# Designing a minibinder against tyrosine-protein kinase PtkA

The target is tyrosine-protein kinase PtkA from Actinomycetota.

Target sequence: MGVDTIGGVRFPVVLFDLDGTVVDSGAIILASMRHAAREVLGIEPPDEELMATVGGPGLEAQMRALAPDRVEELVTVYRAHNEPLHDALVCCEGIDDVLVQLKDEGRRLGIVTAKRRVTVELAFASVPLGHLFEVVVGGDETQRHKPHPEPLLLAAKRMGVDPDECAYVGDSPFDVRSAKAAGMHAVAVTWGGIHDREKLEREEPDAIVDTAEELLNVL

Starting binder sequence: NIEAEIAQLRARIAVYIMIKFGNDDDDDDDDDDEEDEATFNAIYAAYANKTLEELKATVQELIRL

Backbone model:
């Protein structure tokens, strides 16, 4: 009983999703998804539909799910709207202190994100936490995307570690699935504002936390 | 028109399914775009006989998953 429970186990390598986990970007993503749907398609889908695939397969696949015949137009309009909005981006509450504490404990940190590298740079220009991360794997650096494990495995490879030394922290069902597929400890966070807790619980993460400080109890 | 809406919903269903379930197999880690297109086409075909209302309901279920 409980022999598979890993709560409170130290992980020397901690990988993080960016959007909705480290940076509080849910609102600008939603605004830009809504804008693209309105401008390109002339529709105003419910927020849940606009955000259903955020955090996993990348922007092109998100737009395919919305309108398979208008992907490039949707992507272009989305990016033109979304990229300038990064100027006002802030970190998720309390995550900056947690990241510093993990570094002080000797942990190695990385980012694995569906964002393209150029957009990661925009985020870190406004949220200056980039120096804390040894590795950044952007969505444009792999052929397969979350929930596929390839992006996480690439990060582990670049850091020279095995997946069982790693925890992956993310706010989407795709993050949990990707971590489990990679053989990493899967930690779901509920503060992203993109996917509700029920979706995260359904994926059976190894841990689920409601505040950034709680990460210190499960990593 | 209704036929175009049906075709679009079938395509969207295929994309949602591939996004949510496409990494659970032993052979999908190769870099073969032909395999992804074959998967899309198989799912698209599986919904050929669904009504507009059934397709809309399926999309809503996939959104909630």
């Amino acid at each position: 009983m409980g022999v598979d429970t890993i709560g409170g186990v130290r992980f020397p390598v901690v990988l993080f999703d960016l959007d909705g986990t480290v940076v509080d970007s849910g609102a600008i993503i939603l605004a830009s998804m809504r804008h693209a749907a309105r401008e390109v398609l002339g529709i105003e889908p419910p927020d849940e539909e606009l955000m259903a695939t955020v955090g996993g397969p990348g922007l092109e696949a998100q737009m395919r799910a919305l309108a398979p015949d208008r992907v490039e137009e949707l992507v272009t309009v989305y990016r033109a709207h979304n990229e300038p909005l990064h100027d006002a981006l802030v970190c998720c509450e309390g995550i900056d202190d947690v990241l510093v504490q993990l570094k002080d404990e000797g942990r190695r940190l990385g980012i694995v994100t569906a964002k393209r590298r150029v957009t990661v740079e925009l985020a870190f220009a406004s949220v200056p936490l980039g120096h804390l991360f040894e590795v950044v794997v952007g969505g444009d650096e792999t052929q397969r995307h979350k929930p596929h494990p390839e992006p996480l495995l690439l990060a582990a490879k670049r850091m020279g570690v095995d997946p069982d030394e790693c925890a992956y922290v993310g706010d989407s069902p795709f993050d949990v699935r990707s971590a489990k597929a990679a053989g990493m400890h899967a930690v779901a966070v509920t503060w992203g504002g993109i996917h509700d807790r029920e979706k995260l619980e359904r994926e059976e993460p190894d841990a689920i936390v409601d505040t950034a400080e709680e990460l210190l109890n499960v990593l | 028109n209704i036929e175009a809406e049906i075709a679009q919903l079938r395509a969207r269903i295929a994309v949602y399914i591939m996004i949510k379930f496409g990494n659970d197999d032993d052979d999908d880690d190769d870099d073969d775009d032909e395999e992804d297109e074959a998967t899309f086409n198989a799912i698209y075909a599986a919904y050929a006989n669904k009504t507009l209302e059934e397709l809309k309901a399926t999309v809503q279920e996939l959104i909630r998953l």

All structures here are computer models, and every effect on binding is predicted from them rather than measured.

1. Does the F21L, I63L candidate improve predicted binding over the starting design? No, it is a large regression. Binder I63 originally rests against target E48, E49 and A52 and makes a backbone hydrogen bond to K199, while binder F21 only grazes target R177. The candidate cannot be placed reliably on the target, so its contacts do not reveal which substitution is responsible. The starting design remains the current lead.

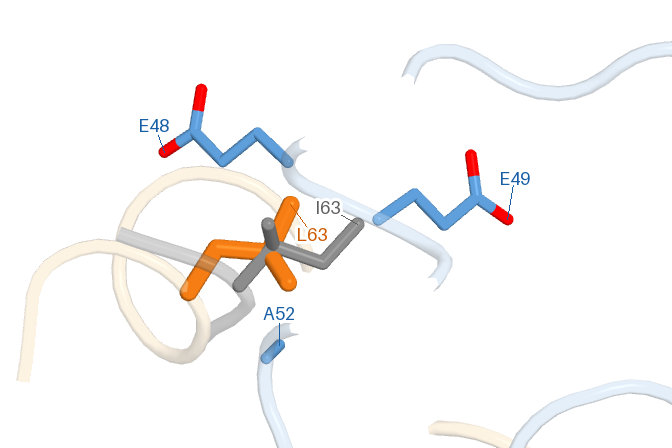
Binder I63L beside target E48, E49 and A52, with the old side chain gray, the new one orange and target residues blue. Throughout, dashed lines are the polar contacts of just the one model drawn; the description keeps to bonds found in a majority of the models.

2. True or false: relative to the current lead, N23K with D30H would favor binding. False; predicted binding is essentially unaffected. Binder N23 lies against target P147 and H148, whereas lysine only brushes H148. Binder position 30 has no lasting contact in either form. The asparagine's packing seems to contribute little, and neither substitution is kept.

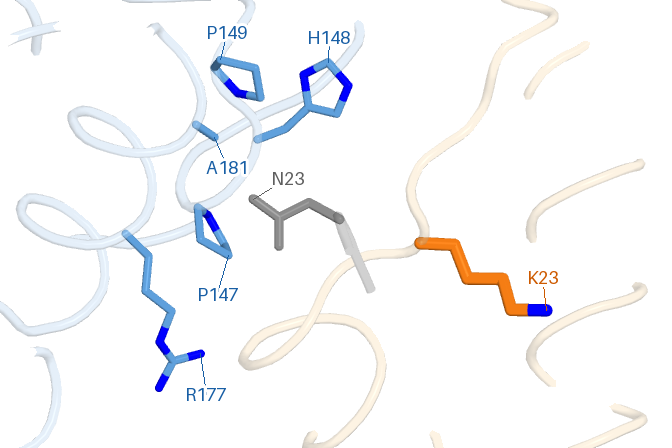
Binder N23K with target P147, H148 and P149.

3. Is the combination V15T, K20H and D25V deleterious to binding? No; it is predicted to be advantageous. Binder K20 places a positive charge near target K199. Histidine keeps the backbone hydrogen bond to target R177, adds another hydrogen bond to it, and packs against F174. A mostly uncharged ring plausibly suits this basic, partly aromatic patch. Binder T15 meets target R64 and A65 just as the similarly shaped valine does, and position 25 makes no stable contact either way. The contacts point to H20, though its effect is not isolated. All three substitutions are carried forward.

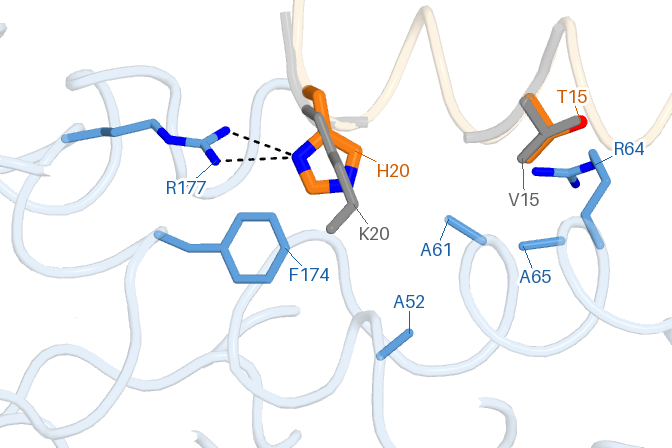
Binder K20H and V15T with target R64, A65, F174 and R177.

4. Does the G22A, N23S, R64E candidate represent an improvement? No; predicted binding is neither better nor worse. Binder position 22 loses a faint contact with target R144, and position 23 trades a hydrogen bond to R144 and packing on H148 for packing on P147. Binder E64 makes a backbone hydrogen bond to target R202 but sits near the like-charged E48, while binder L65 gains a backbone hydrogen bond to target K199. Gains and losses may cancel, and the current lead stands.

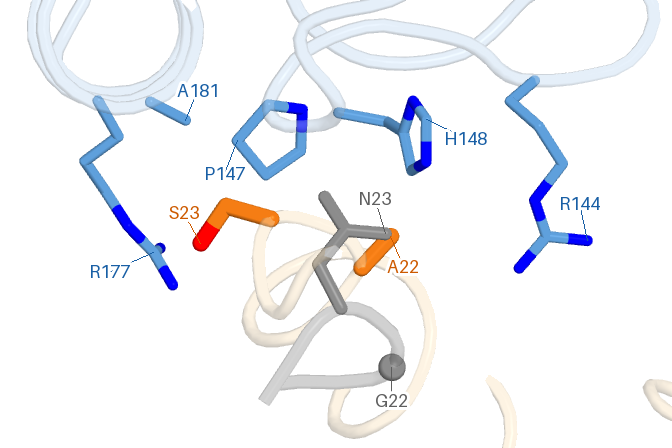
Binder N23S and G22A with target R144, P147 and H148.

5. True or false: Q8M with Y16Q would favor binding. False; the pair is predicted to disfavor it strongly. Binder position 8 contacts target P68 as either residue. Binder Y16, however, covers target T53 and A65, and glutamine scarcely reaches A65. Replacing a broad ring with a flexible polar chain is the likelier cause, although Q8M cannot be excluded. Both are discarded.

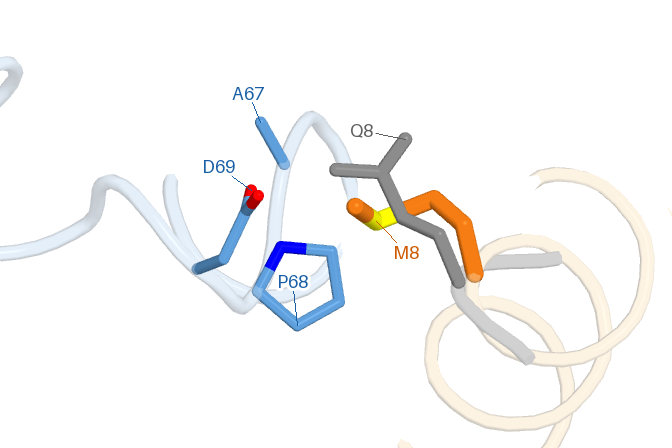
Binder Q8M with target A67, P68 and D69.

6. Is N23L with L65M deleterious to binding? No; the modelled effect is favorable. Binder L23 gives up the asparagine's contacts with target R144 and H148, and M65 only skims the target, much as leucine does. The gains appear elsewhere in the binder's loop: D24 forms a salt bridge with target R64, while V25 packs against target Q143 and D26 hydrogen-bonds to it, backbone to backbone. The benefit may therefore be indirect, through a repositioned loop. This candidate becomes the current lead.

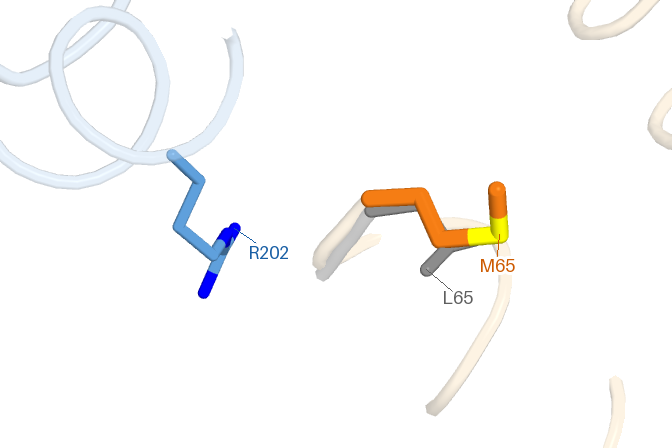
Binder L65M with target R202.

7. Does the Y16L, M65L candidate improve binding? No; it is predicted to bind about equally well. Binder L16 retains packing on target A65 but not T53, and position 65 stays peripheral. The loop exchanges its new contacts for others: binder G22 with target H145, L23 with target R144, and V25 with target A61. A hydrophobic side chain reaching A65 may suffice at position 16, though the loop could be compensating. The current lead is unchanged.

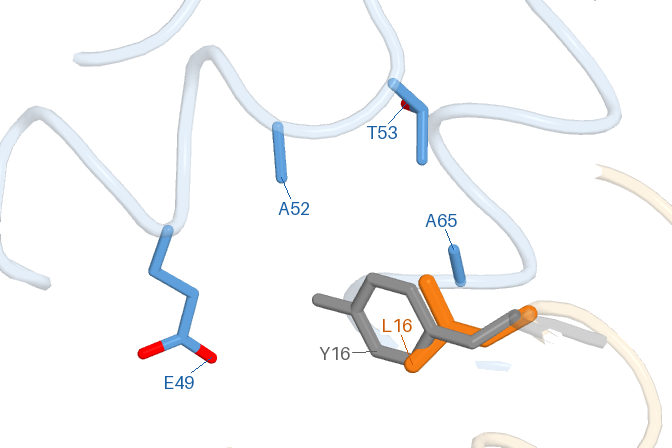
Binder Y16L with target E49, A52, T53 and A65.

8. True or false: T15N, L23P and M65H together would favor binding. False; predicted binding is far worse. The model finds no dependable bound arrangement, so there are no new contacts to compare. Of the three original residues, only binder T15 packs steadily, against target R64 and A65. Asparagine may fit there poorly, and proline may constrain the loop, but both ideas are conjecture. None is kept.

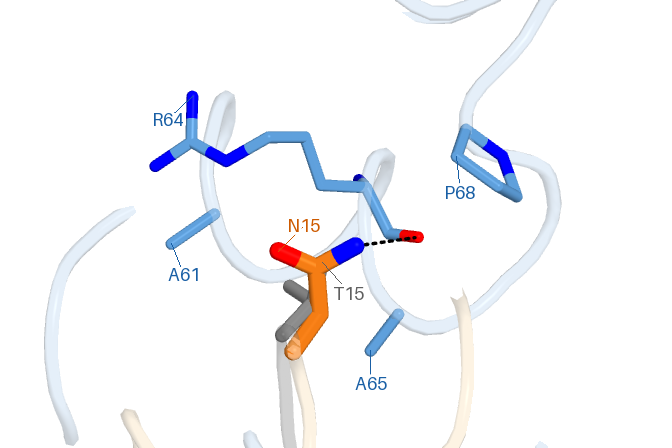
Binder T15N with target A61, R64, A65 and P68.

9. Is the combination Q8R, D26S and I63K deleterious to binding? Yes, severely so in the prediction. All three positions engage the target in the current lead: binder Q8 at target P68 and D69, binder D26 at target Q143 and H145, and binder I63 at target E48, E49, A52 and K199. Lysine might seem a match for those glutamates, yet the candidate has no trustworthy placement, leaving the cause unresolved. The current lead stays.

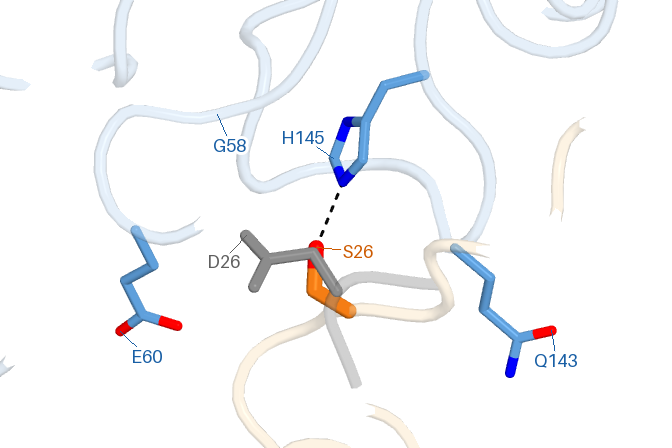
Binder D26S with target E60, Q143 and H145.

10. Does the I19F, H20Y candidate represent an improvement? No, predicted binding falls sharply. Binder I19 nestles among target T53, P57, A61 and F174; phenylalanine loses A61 and reaches G56. Binder Y20 keeps the packing on target F174 and the backbone bond to R177 but lacks histidine's additional hydrogen bond. The loop also loses contacts with target Q143 and H145. Either larger ring may disturb how the helix sits, and both are dropped.

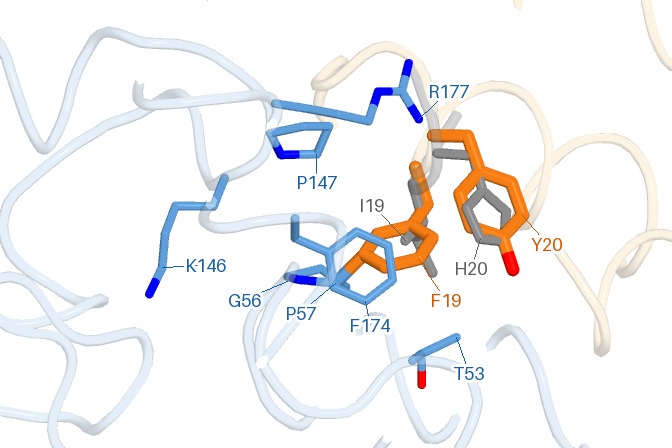
Binder I19F and H20Y with target T53, G56, P57, F174 and R177.

11. True or false: Q8N, A11K and F21R together would favor binding. True, according to the prediction. Binder N8 stays against target P68 but loses glutamine's hydrogen bond to D69. Binder K11 now forms a salt bridge with that aspartate while preserving alanine's contact with P68, a role suited to lysine's hydrocarbon stem and charged tip. Binder R21 makes only glancing contact. In the loop, binder G22, L23 and D24 engage target H145, R144 and Q143, respectively, replacing the contacts gained in candidate 6. The K11 salt bridge is a plausible contributor but is not tested alone. All three join the current lead.

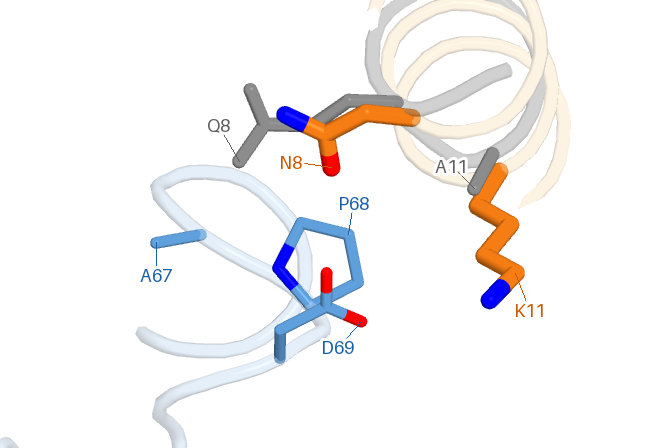
Binder Q8N and A11K with target A67, P68 and D69.

12. Is the combination T15Q, Y16Q and I19K deleterious to binding? Yes, it is predicted to be highly deleterious. These binder positions together cover a largely nonpolar surface that includes target T53, P57, A61, A65 and F174. No convincing complex emerges for the candidate. Burying polar or charged groups there would probably cost favorable interactions with water, although the individual effects cannot be separated. The candidate is set aside.

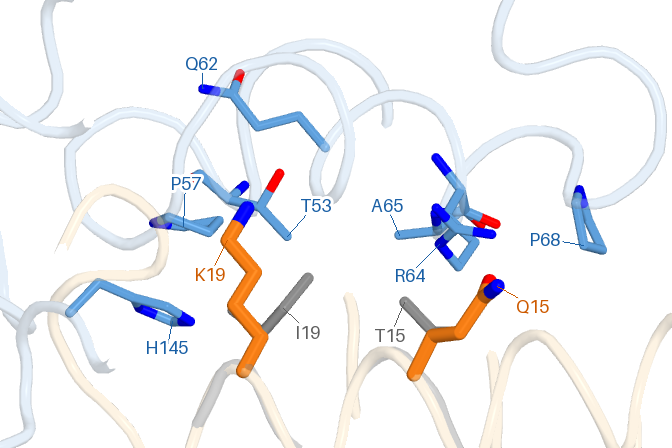
Binder I19K and T15Q, laid onto the earlier design's pose, with target T53, P57, R64, A65 and H145.

13. Does the D26R, D32E, R64Y candidate improve binding? No; computed binding is about the same. Binder positions 26 and 32 touch the target only lightly before and after. Binder Y64 packs against target E48 in place of arginine's backbone hydrogen bond to R202. Meanwhile, binder I63 loses its contacts with target E48 and K199, and binder D33 its hydrogen bond to target Q143. The new packing may offset these losses. Nothing is carried forward.

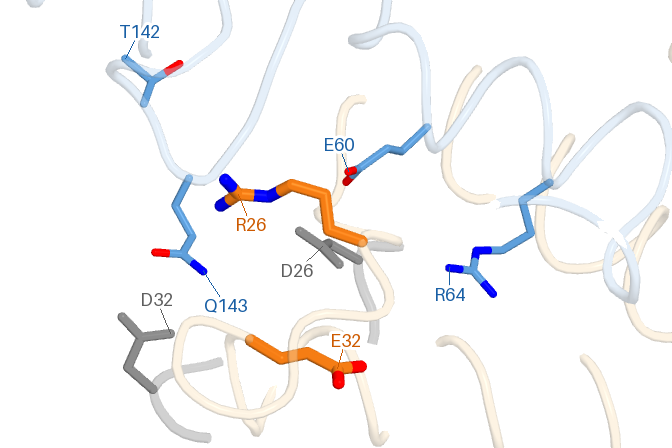
Binder D26R and D32E with target E60, R64, T142 and Q143.

14. True or false: relative to the current lead, R21L with G22N would favor binding. False; it is expected to weaken binding greatly. Binder L21 loses arginine's slight contacts with target P147 and H148. Binder N22 packs against those residues but forfeits glycine's backbone pairing with target H145, and loop contacts with target R144 and Q143 disappear too. Glycine may permit a backbone shape that this loop arrangement needs, though L21 could also matter. Neither is retained.

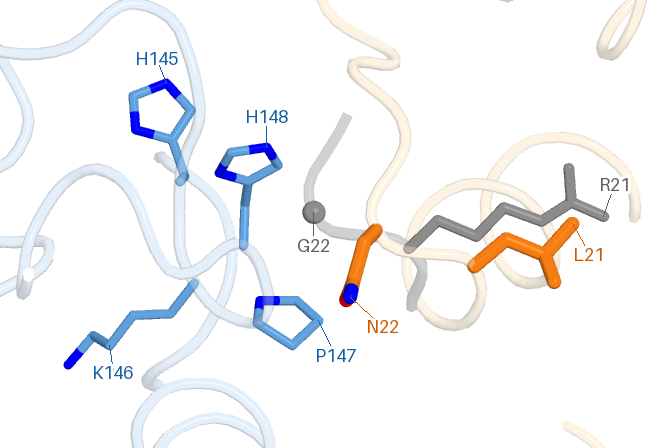
Binder G22N and R21L with target H145, P147 and H148.

15. Is the combination Y16H, I19F and D32S deleterious to binding? Yes, the predicted loss is large. Binder H16 keeps target A65 but loses T53. Binder F19 reaches target G56 and P147 at the expense of A61 and H145, while S32 sheds a marginal contact with target Q143. Loop contacts with target Q143, R144 and H145 are also lost. The resemblance to candidate 10 suggests, without proving it, that phenylalanine at position 19 displaces the loop. The current lead holds.

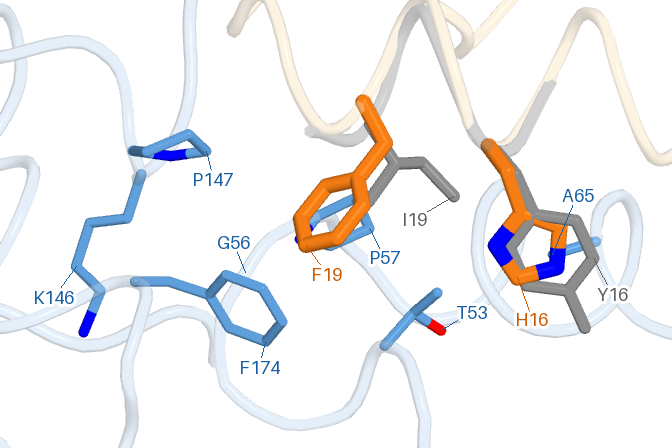
Binder I19F and Y16H with target T53, G56, P57, A65, P147 and F174.

16. Does the D24N, E37D, N49D candidate represent an improvement? No; modelled binding is neither stronger nor weaker. Binder position 24 goes from packing against target Q143 to brushing Q143 and R144. Binder positions 37 and 49 have no persistent target contact in either design. Modest changes at or beyond the interface's edge appear to be tolerated, but none is adopted.

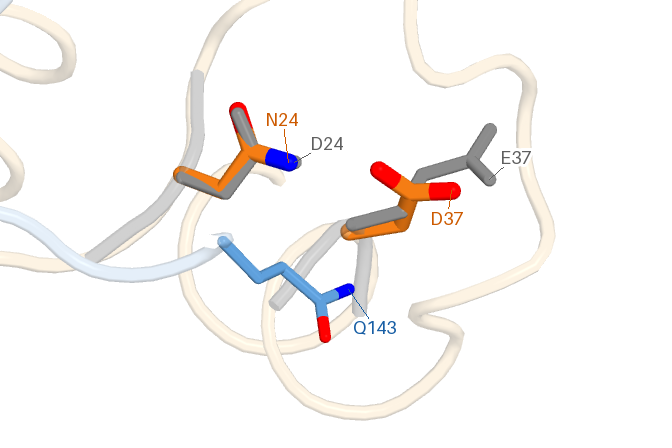
Binder D24N and E37D with target Q143.

17. True or false: L23E with I63F would favor binding. False; predicted binding is much poorer. Binder L23 lies against target R144 and makes a backbone hydrogen bond to H145; glutamate hardly contacts either, despite its charge complementing arginine's. Binder F63 retains target E49 and the backbone bond to K199 but loses E48. Either loss could contribute, and both substitutions are rejected.

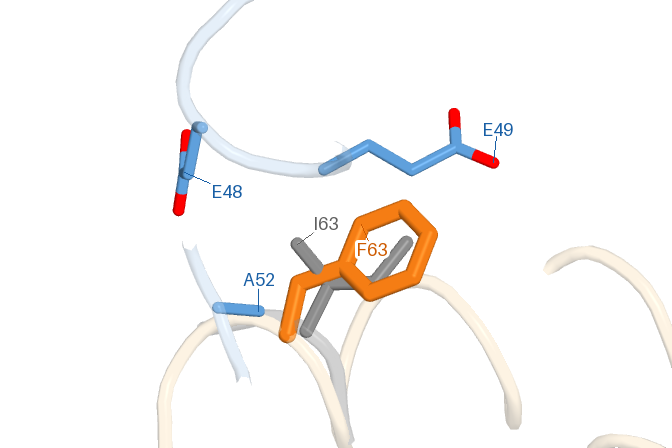
Binder I63F with target E48, E49 and A52.

The best design overall is candidate 11, which carries Q8N, A11K, V15T, K20H, F21R, N23L, D25V and L65M. Its interface is modelled with confidence, and it is predicted to bind far better than the starting design.

Final binder sequence: NIEAEIANLRKRIATYIMIHRGLDVDDDDDDDDEEDEATFNAIYAAYANKTLEELKATVQELIRM

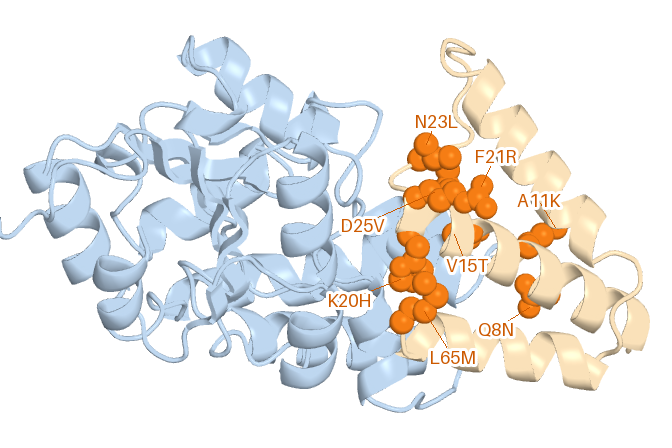
The whole final complex, with the target pale blue, the binder pale orange and side chains that differ from the start as orange spheres.

The predictions favor a binder whose first helix carries the interface. At its center are a small branched residue at 15, tyrosine or perhaps leucine at 16, and isoleucine at 19, covering the target surface around T53, P57, A61, A65 and F174. Polar partners flank this core: binder K11 and R12 form salt bridges with target D69 and E49, respectively, and binder H20 packs against target F174 while hydrogen-bonding to R177.

Beyond that helix, the predictions favor glycine at 22 and leucine at 23 beside target H145 and R144, and isoleucine at 63 against target E48 and E49. They argue against polar replacements at 16, phenylalanine or lysine at 19, amide side chains at 15, leucine at 21, asparagine at 22, proline or glutamate at 23, and replacing I63. Because every candidate combines substitutions, these preferences are inferences, firmest where the same pattern recurs.